Biochemist: A proline sits in a loop amid the helices of this binding site. The target is a helix-turn-helix domain protein from Clostridia: MERKKLIKLRGERSQTAVASELGISQQFLSYIERGERSPNIKLMKEFERYYETPMEELFPDIFITTNTTICGYKDGTVGDKTEMA

The starting design is a 67-residue minibinder: SRRRILLEYAKLHIPEMRRLKLEVKRLKKQFEQQPSQELREEIAVSENMASDEDIRDAEEVVRILAQ

Predicted complex (target, then binder):
């Protein structure tokens, strides 16, 4: 599932240019934006600083899934898990 | 609540980073035998996900937040 806020905030800038600013490969940024890979916390903080947007908005899938695990609640469809990798 | 969520995320993510570090070793051996651009890109992505520094930083986050 795409992380649409990341794609919108990048706008017309290339993945290569933004990836260089974040210190990661263009391919990794592409995976992150498509929700196929998830960053570590350090990198999430870099995204938050770079786009000046809370990480909860940038990576809502991570925050929803992890919160469900902590609280023991599942989302509206029992047994579903948000993708992590 | 951000603190609790990040603590749990870090705990889940550390084992995956360790697994990917081992996978990077395997991919580099594969690249030595059969170089390709696809392998070069996969190695770069996997190293971005799982460097030694990133694992140490995640372990530090868990230590700090668990206090």
């Amino acid at each position: 599932m795409e992380r649409k806020k990341l794609i919108k905030l990048r706008g017309e800038r290339s993945q290569t240019a933004v990836a260089s600013e974040l210190g990661i490969s263009q391919q990794f940024l592409s995976y992150i934006e498509r929700g196929e890979r998830s960053p570590n916390i350090k990198l999430m903080k870099e995204f938050e600083r770079y786009y000046e947007t809370p990480m909860e908005e940038l990576f809502p899938d991570i925050f929803i899934t992890t919160n469900t695990t902590i609280c023991g609640y599942k989302d509206g469809t029992v047994g579903d898990k948000t993708e992590m990798a | 609540s951000r603190r609790r969520i990040l603590l749990e995320y870090a705990k889940l993510h550390i084992p995956e980073m360790r697994r990917l570090k081992l996978e990077v070793k395997r991919l580099k051996k594969q690249f030595e035998q059969q170089p390709s651009q696809e392998l070069r890109e996969e190695i770069a992505v996997s190293e971005n996900m799982a460097s030694d520094e990133d694992i140490r930083d995640a372990e530090e986050v868990v230590r700090i937040l668990a206090q």

Structural biologist: That proline is target P39. All the structures and outcomes here are computed predictions about the interface, not measurements.

Biochemist: Binder Y9, in helix 1, hydrogen-bonds to the P39 backbone and rests against target I41, M44 and I62. Would Y9->F bind any differently from the starting design?

Structural biologist: Yes, more weakly, by prediction. The variant cannot be placed reliably on the target. Phenylalanine keeps the ring but lacks the hydroxyl, so that hydrogen bond probably matters.

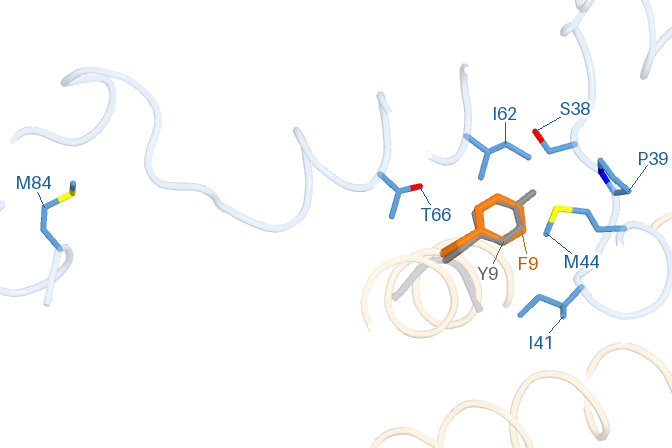
Y9->F near target P39, I41, M44 and I62, with the old side chain gray, the new one orange and target residues blue. The close-ups each come from a single predicted structure, whose polar contacts are dashed; the text counts only contacts that most of the models share.

Biochemist: Binder E41, in helix 2, lies against target Q27. Can E41->T be regarded as beneficial?

Structural biologist: No, it is predicted to be inconsequential. Threonine still meets Q27, which seems to suffice in this design.

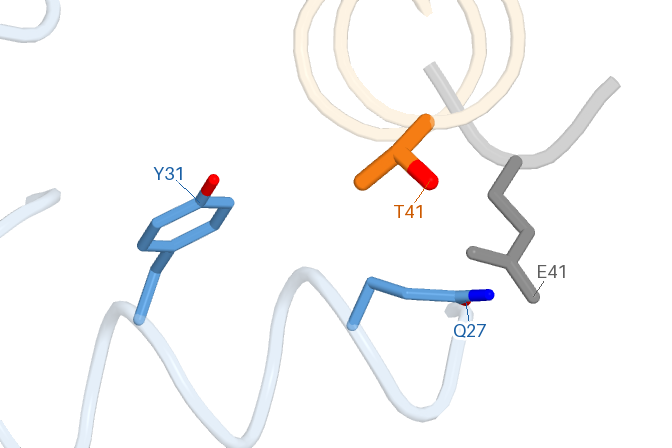
E41->T with target Q27 and Y31.

Biochemist: Binder I5, in helix 1, nestles against target F63, T66 and N67. Is I5->V a help, a hindrance or neither?

Structural biologist: Neither, in the model. Valine reaches the same residues, so isoleucine's extra carbon appears dispensable.

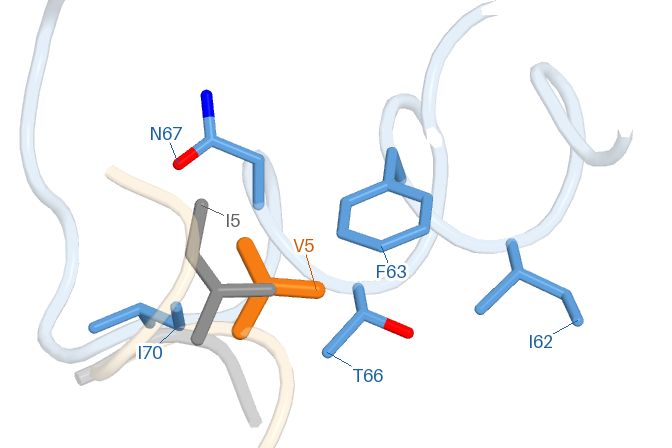
I5->V with target F63, T66 and N67.

Biochemist: Binder R2, in helix 1, forms salt bridges with target E48 and E56. What does R2->W do to the strength of the complex?

Structural biologist: It is predicted to weaken it greatly, and no trustworthy arrangement emerges. A bulky, neutral ring probably cannot replace a positive charge between carboxylates.

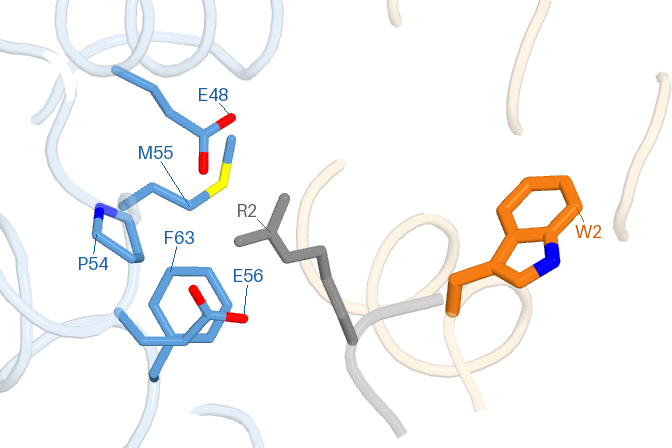
R2->W laid onto the earlier design's pose, with target E48, M55 and E56.

Biochemist: Binder A10, in helix 1, only grazes target I41. True or false: A10->D strengthens binding.

Structural biologist: False; predicted binding gets weaker, and the binder's placement is uncertain. A carboxylate may be costly beside that hydrophobic isoleucine.

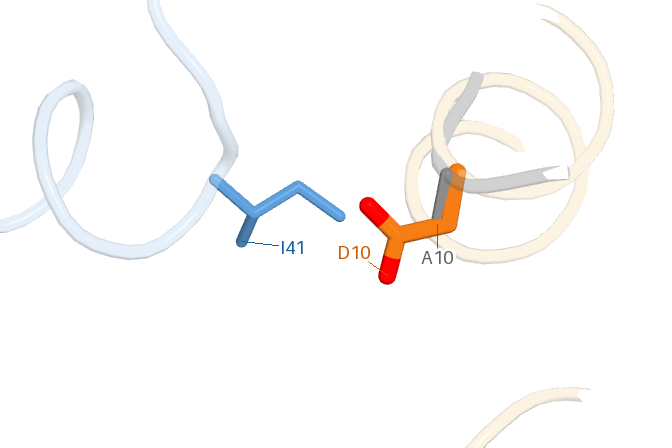
A10->D with target I41.

Biochemist: Binder R4, in helix 1, leans on target I70. Would R4->M change binding?

Structural biologist: No, the prediction is essentially the same. Methionine only brushes I70, suggesting that this contact contributes little.

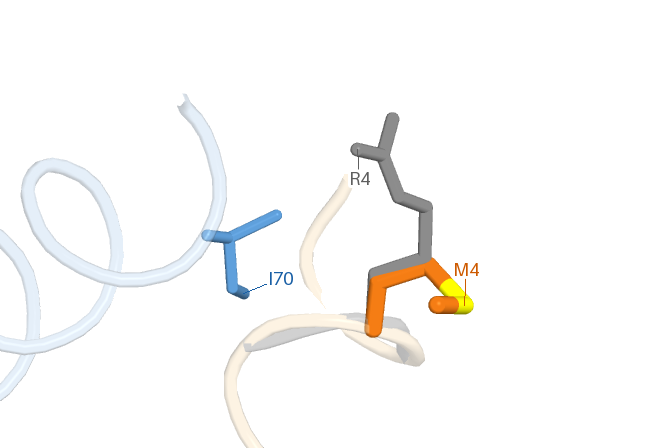
R4->M with target I70.

Biochemist: Back at binder R2, paired with target E48 and E56, can R2->Y be considered beneficial?

Structural biologist: No, it is computed to be detrimental, with no dependable binding geometry. Like tryptophan, tyrosine cannot form the salt bridges, which points to lost charge as a shared cause.

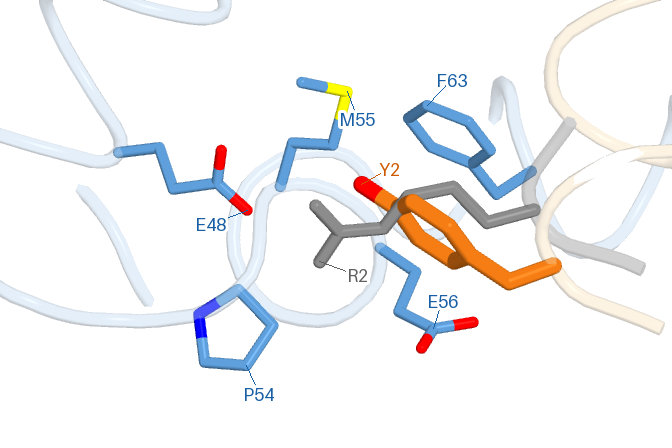
R2->Y with target E48, M55 and E56.

Biochemist: What is your verdict on E41->Q, where the binder's glutamate meets target Q27: help, hindrance or neither?

Structural biologist: Neither, really, as modelled. Glutamine hardly reaches Q27, so neither the charge nor close contact seems necessary here. The starting sequence remains the best design so far.

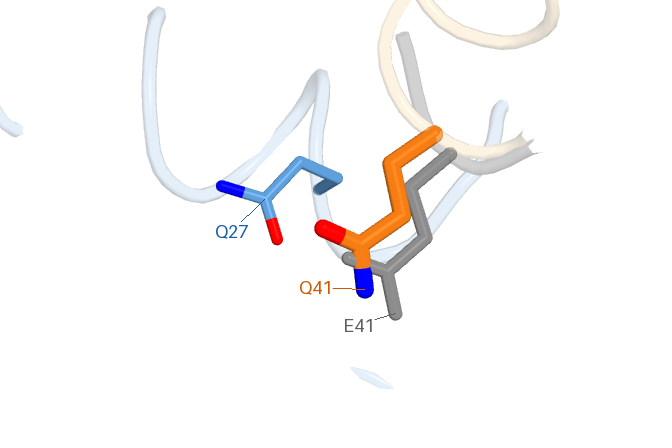
E41->Q with target Q27.

Biochemist: Binder D54, in helix 3, makes glancing contact with target N40 and K42. What does D54->N do to the complex?

Structural biologist: It strengthens it in the prediction, and is carried forward. N54 itself only skims N40. Elsewhere, binder H13 gains a hydrogen bond to the target S38 backbone, and binder R2 and V61 settle against target E56 and I41 respectively, while binder N48 loses its hydrogen bond to the target S25 backbone. Removing the charge may let the binder seat differently, but the local contacts don't explain the gain.

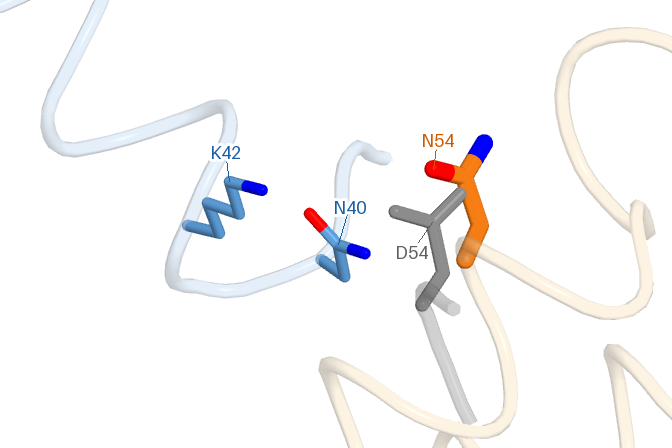
D54->N with target N40 and K42.

Biochemist: On that background, take binder A10, just within reach of target I41. True or false: A10->Y strengthens binding.

Structural biologist: False; modelled binding gets much weaker, and no reliable complex results. There is probably no room for the ring. Taken with the aspartate trial, this suggests a place for something small and uncharged.

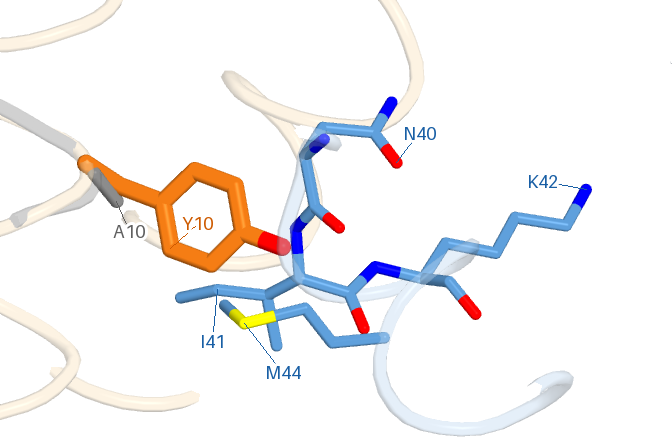
A10->Y laid onto the earlier design's pose, with target N40, I41, K42 and M44.

Biochemist: Binder V45, in helix 2, sits against target Q27, F28 and Y31. Would V45->Y bind differently from the best design so far?

Structural biologist: Yes, far more weakly, the prediction says, leaving its position unresolved. Compact valine apparently fits against those aromatic rings, whereas tyrosine would crowd them.

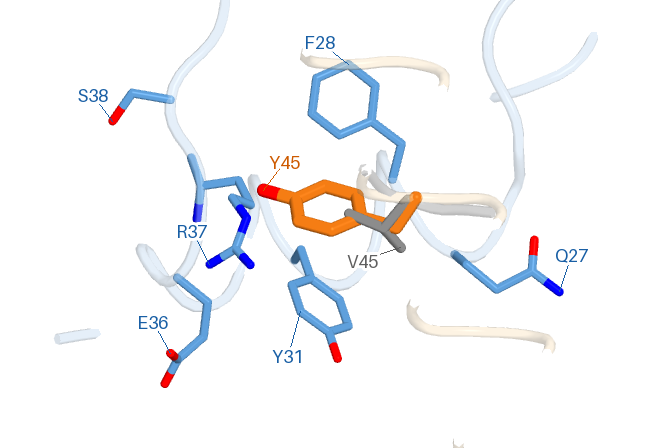
V45->Y laid onto the earlier design's pose, with target Q27, F28 and Y31.

Biochemist: Binder Y9 still hydrogen-bonds to the target P39 backbone and contacts M44 and I62. Can Y9->V be regarded as beneficial?

Structural biologist: No, it is predicted to be severely detrimental, and the fit cannot be determined. Valine lacks both hydroxyl and ring, so it likely sacrifices packing as well as the hydrogen bond.

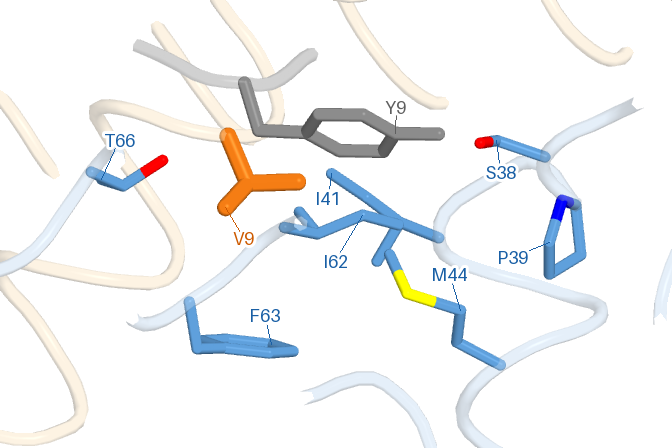
Y9->V with target P39, M44 and I62.

Biochemist: With N54 in the binder, its E41 still touches target Q27. In this setting, is E41->T a help, a hindrance or neither?

Structural biologist: A predicted hindrance, though it is neutral in the starting design. Threonine keeps the Q27 contact, binder E42 gains a salt bridge with target R37, and binder N48 loses touch with target I24. These shifts don't clearly explain the drop, but a substitution's effect can depend on its background.

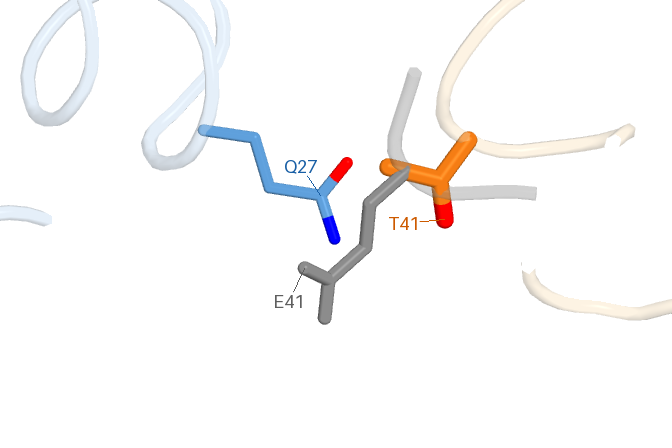
E41->T with target Q27.

Biochemist: Binder V61, in helix 3, rests on target I41. What does V61->E do to the strength of the complex?

Structural biologist: It greatly strengthens the modelled complex, and joins N54 in the best design so far. Glutamate keeps the I41 contact, lies along target K42 and forms a salt bridge with target K45. Binder L6 also reaches target M44, while binder R2, E8 and N48 lose some packing. The likely benefit is a negative charge beside the lysines, on a side chain whose carbons can still cover I41.

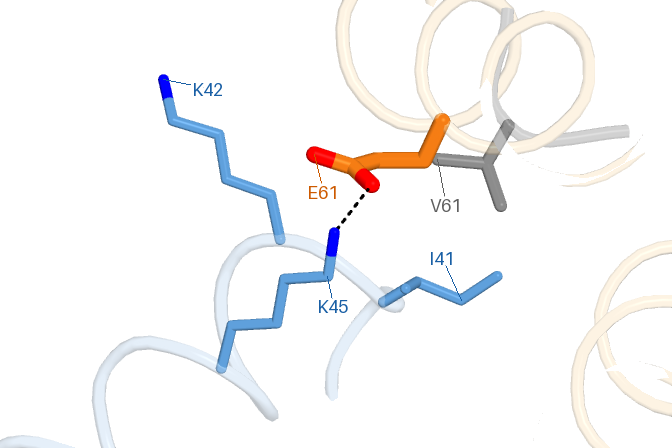
V61->E with target I41, K42 and K45.

Biochemist: Binder N48, in helix 2, now contacts just target F28. True or false: N48->M strengthens binding.

Structural biologist: True, predicted binding improves, and this substitution is kept too. Methionine spans target I24, S25 and F28. Its longer, flexible, nonpolar side chain probably suits that largely hydrophobic patch better than an amide does.

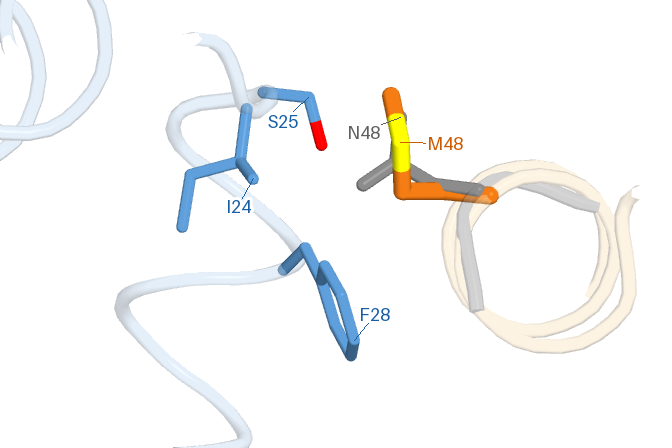
N48->M with target I24, S25 and F28.

Biochemist: Binder E8, in helix 1, lies against target I70. Would E8->N make any difference to binding?

Structural biologist: No, essentially none is expected. Asparagine retains the I70 contact, and binder E41 picks up target Q27 again. The charge at position 8 seems unimportant.

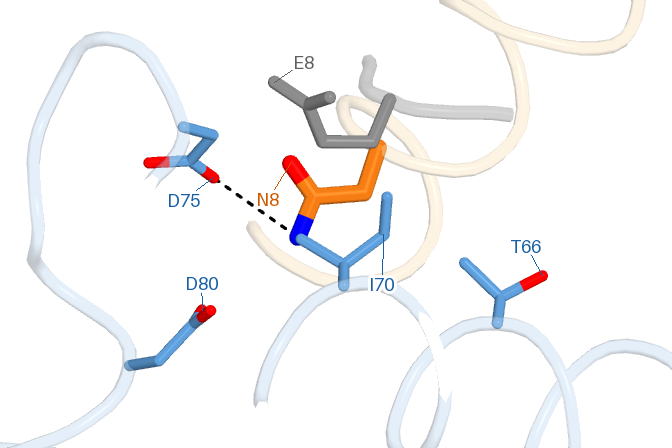
E8->N with target T66, I70, D75 and D80.

Biochemist: Binder I5 still meets target F63, T66 and N67. Can I5->L be counted as beneficial?

Structural biologist: No, it is inconsequential in the model. Leucine holds F63 and N67 but not T66, and binder R4 leaves target I70. As with valine, a similar aliphatic side chain appears adequate.

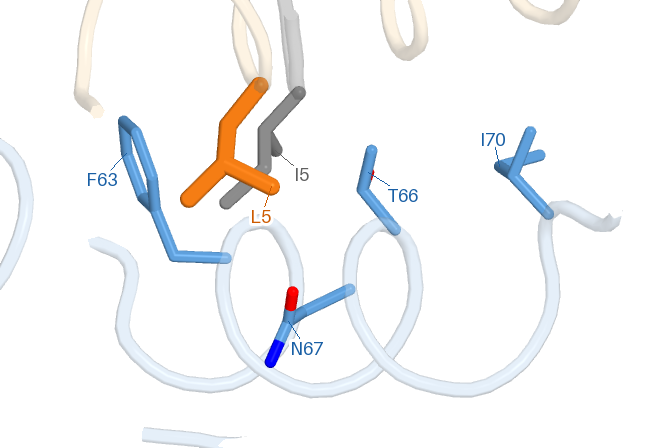
I5->L with target F63, T66, N67 and I70.

Biochemist: Binder E61 lies against target I41, K42 and K45, with a salt bridge to K45. Your verdict on E61->V: help, hindrance or neither?

Structural biologist: A hindrance, by prediction. Valine makes only faint contact with I41, and the salt bridge is gone. Binder H13 loses target S38 and binder M48 loses target I24, although binder E8 and E41 gain contacts. The reversal supports the idea that pairing with K45 matters, even with M48 present.

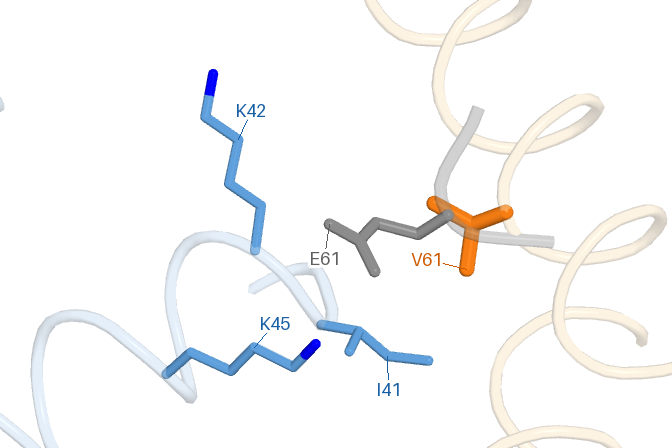
E61->V with target I41, K42 and K45.

Biochemist: Binder R2 bridges to target E48 and E56 and now also touches M55. What does R2->E do to the complex?

Structural biologist: It weakens the predicted complex. Glutamate sits against target E56, bringing like charges together. Binder H13 loses its packing against target S38, while binder E8 and E41 gain contacts. Trading salt bridges for repulsion is the probable cause, consistent with the aromatic substitutions here.

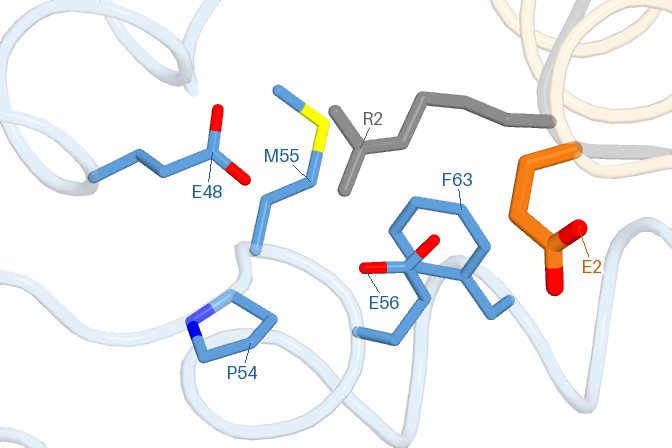
R2->E with target E48, M55 and E56.

Biochemist: Which design comes out best overall?

Structural biologist: The one carrying D54->N/V61->E/N48->M, predicted to bind far better than the start, with a confidently modelled interface. Its sequence is: SRRRILLEYAKLHIPEMRRLKLEVKRLKKQFEQQPSQELREEIAVSEMMASDENIRDAEEEVRILAQ

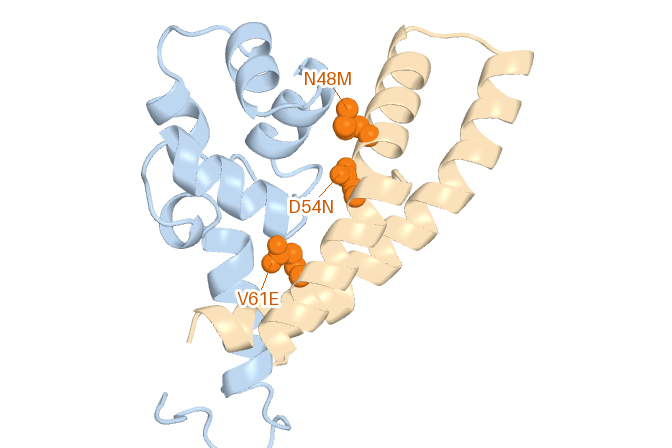
The whole final complex, with the target pale blue, the binder pale orange and the side chains from D54->N/V61->E/N48->M as orange spheres.

Biochemist: So what does this target want from a binder?

Structural biologist: The predictions favor matching its charged patches: binder R2 against target E48 and E56, and binder E61 against target K45, alongside binder D57 at target K42. Yet neutral asparagine is preferred to aspartate at binder position 54, so a nearby lysine does not always call for an acid.

They also favor tyrosine at binder position 9, with its hydroxyl on the target P39 backbone and its ring against M44 and I62. Around target F28, they favor compact valine at binder position 45 and methionine at 48. Binder L6, H13 and M49 also line the modelled interface, though, like D57, they go untested.

Binder position 5 accepts isoleucine, valine or leucine against target F63, and positions 4 and 8 tolerate the substitutions tried, while tolerance at 41 depends on the background. The predictions argue against aromatic or acidic residues at binder position 2, losing the hydroxyl or ring at 9, an acid or a bulky ring at 10, a large ring at 45, and giving up the glutamate at 61.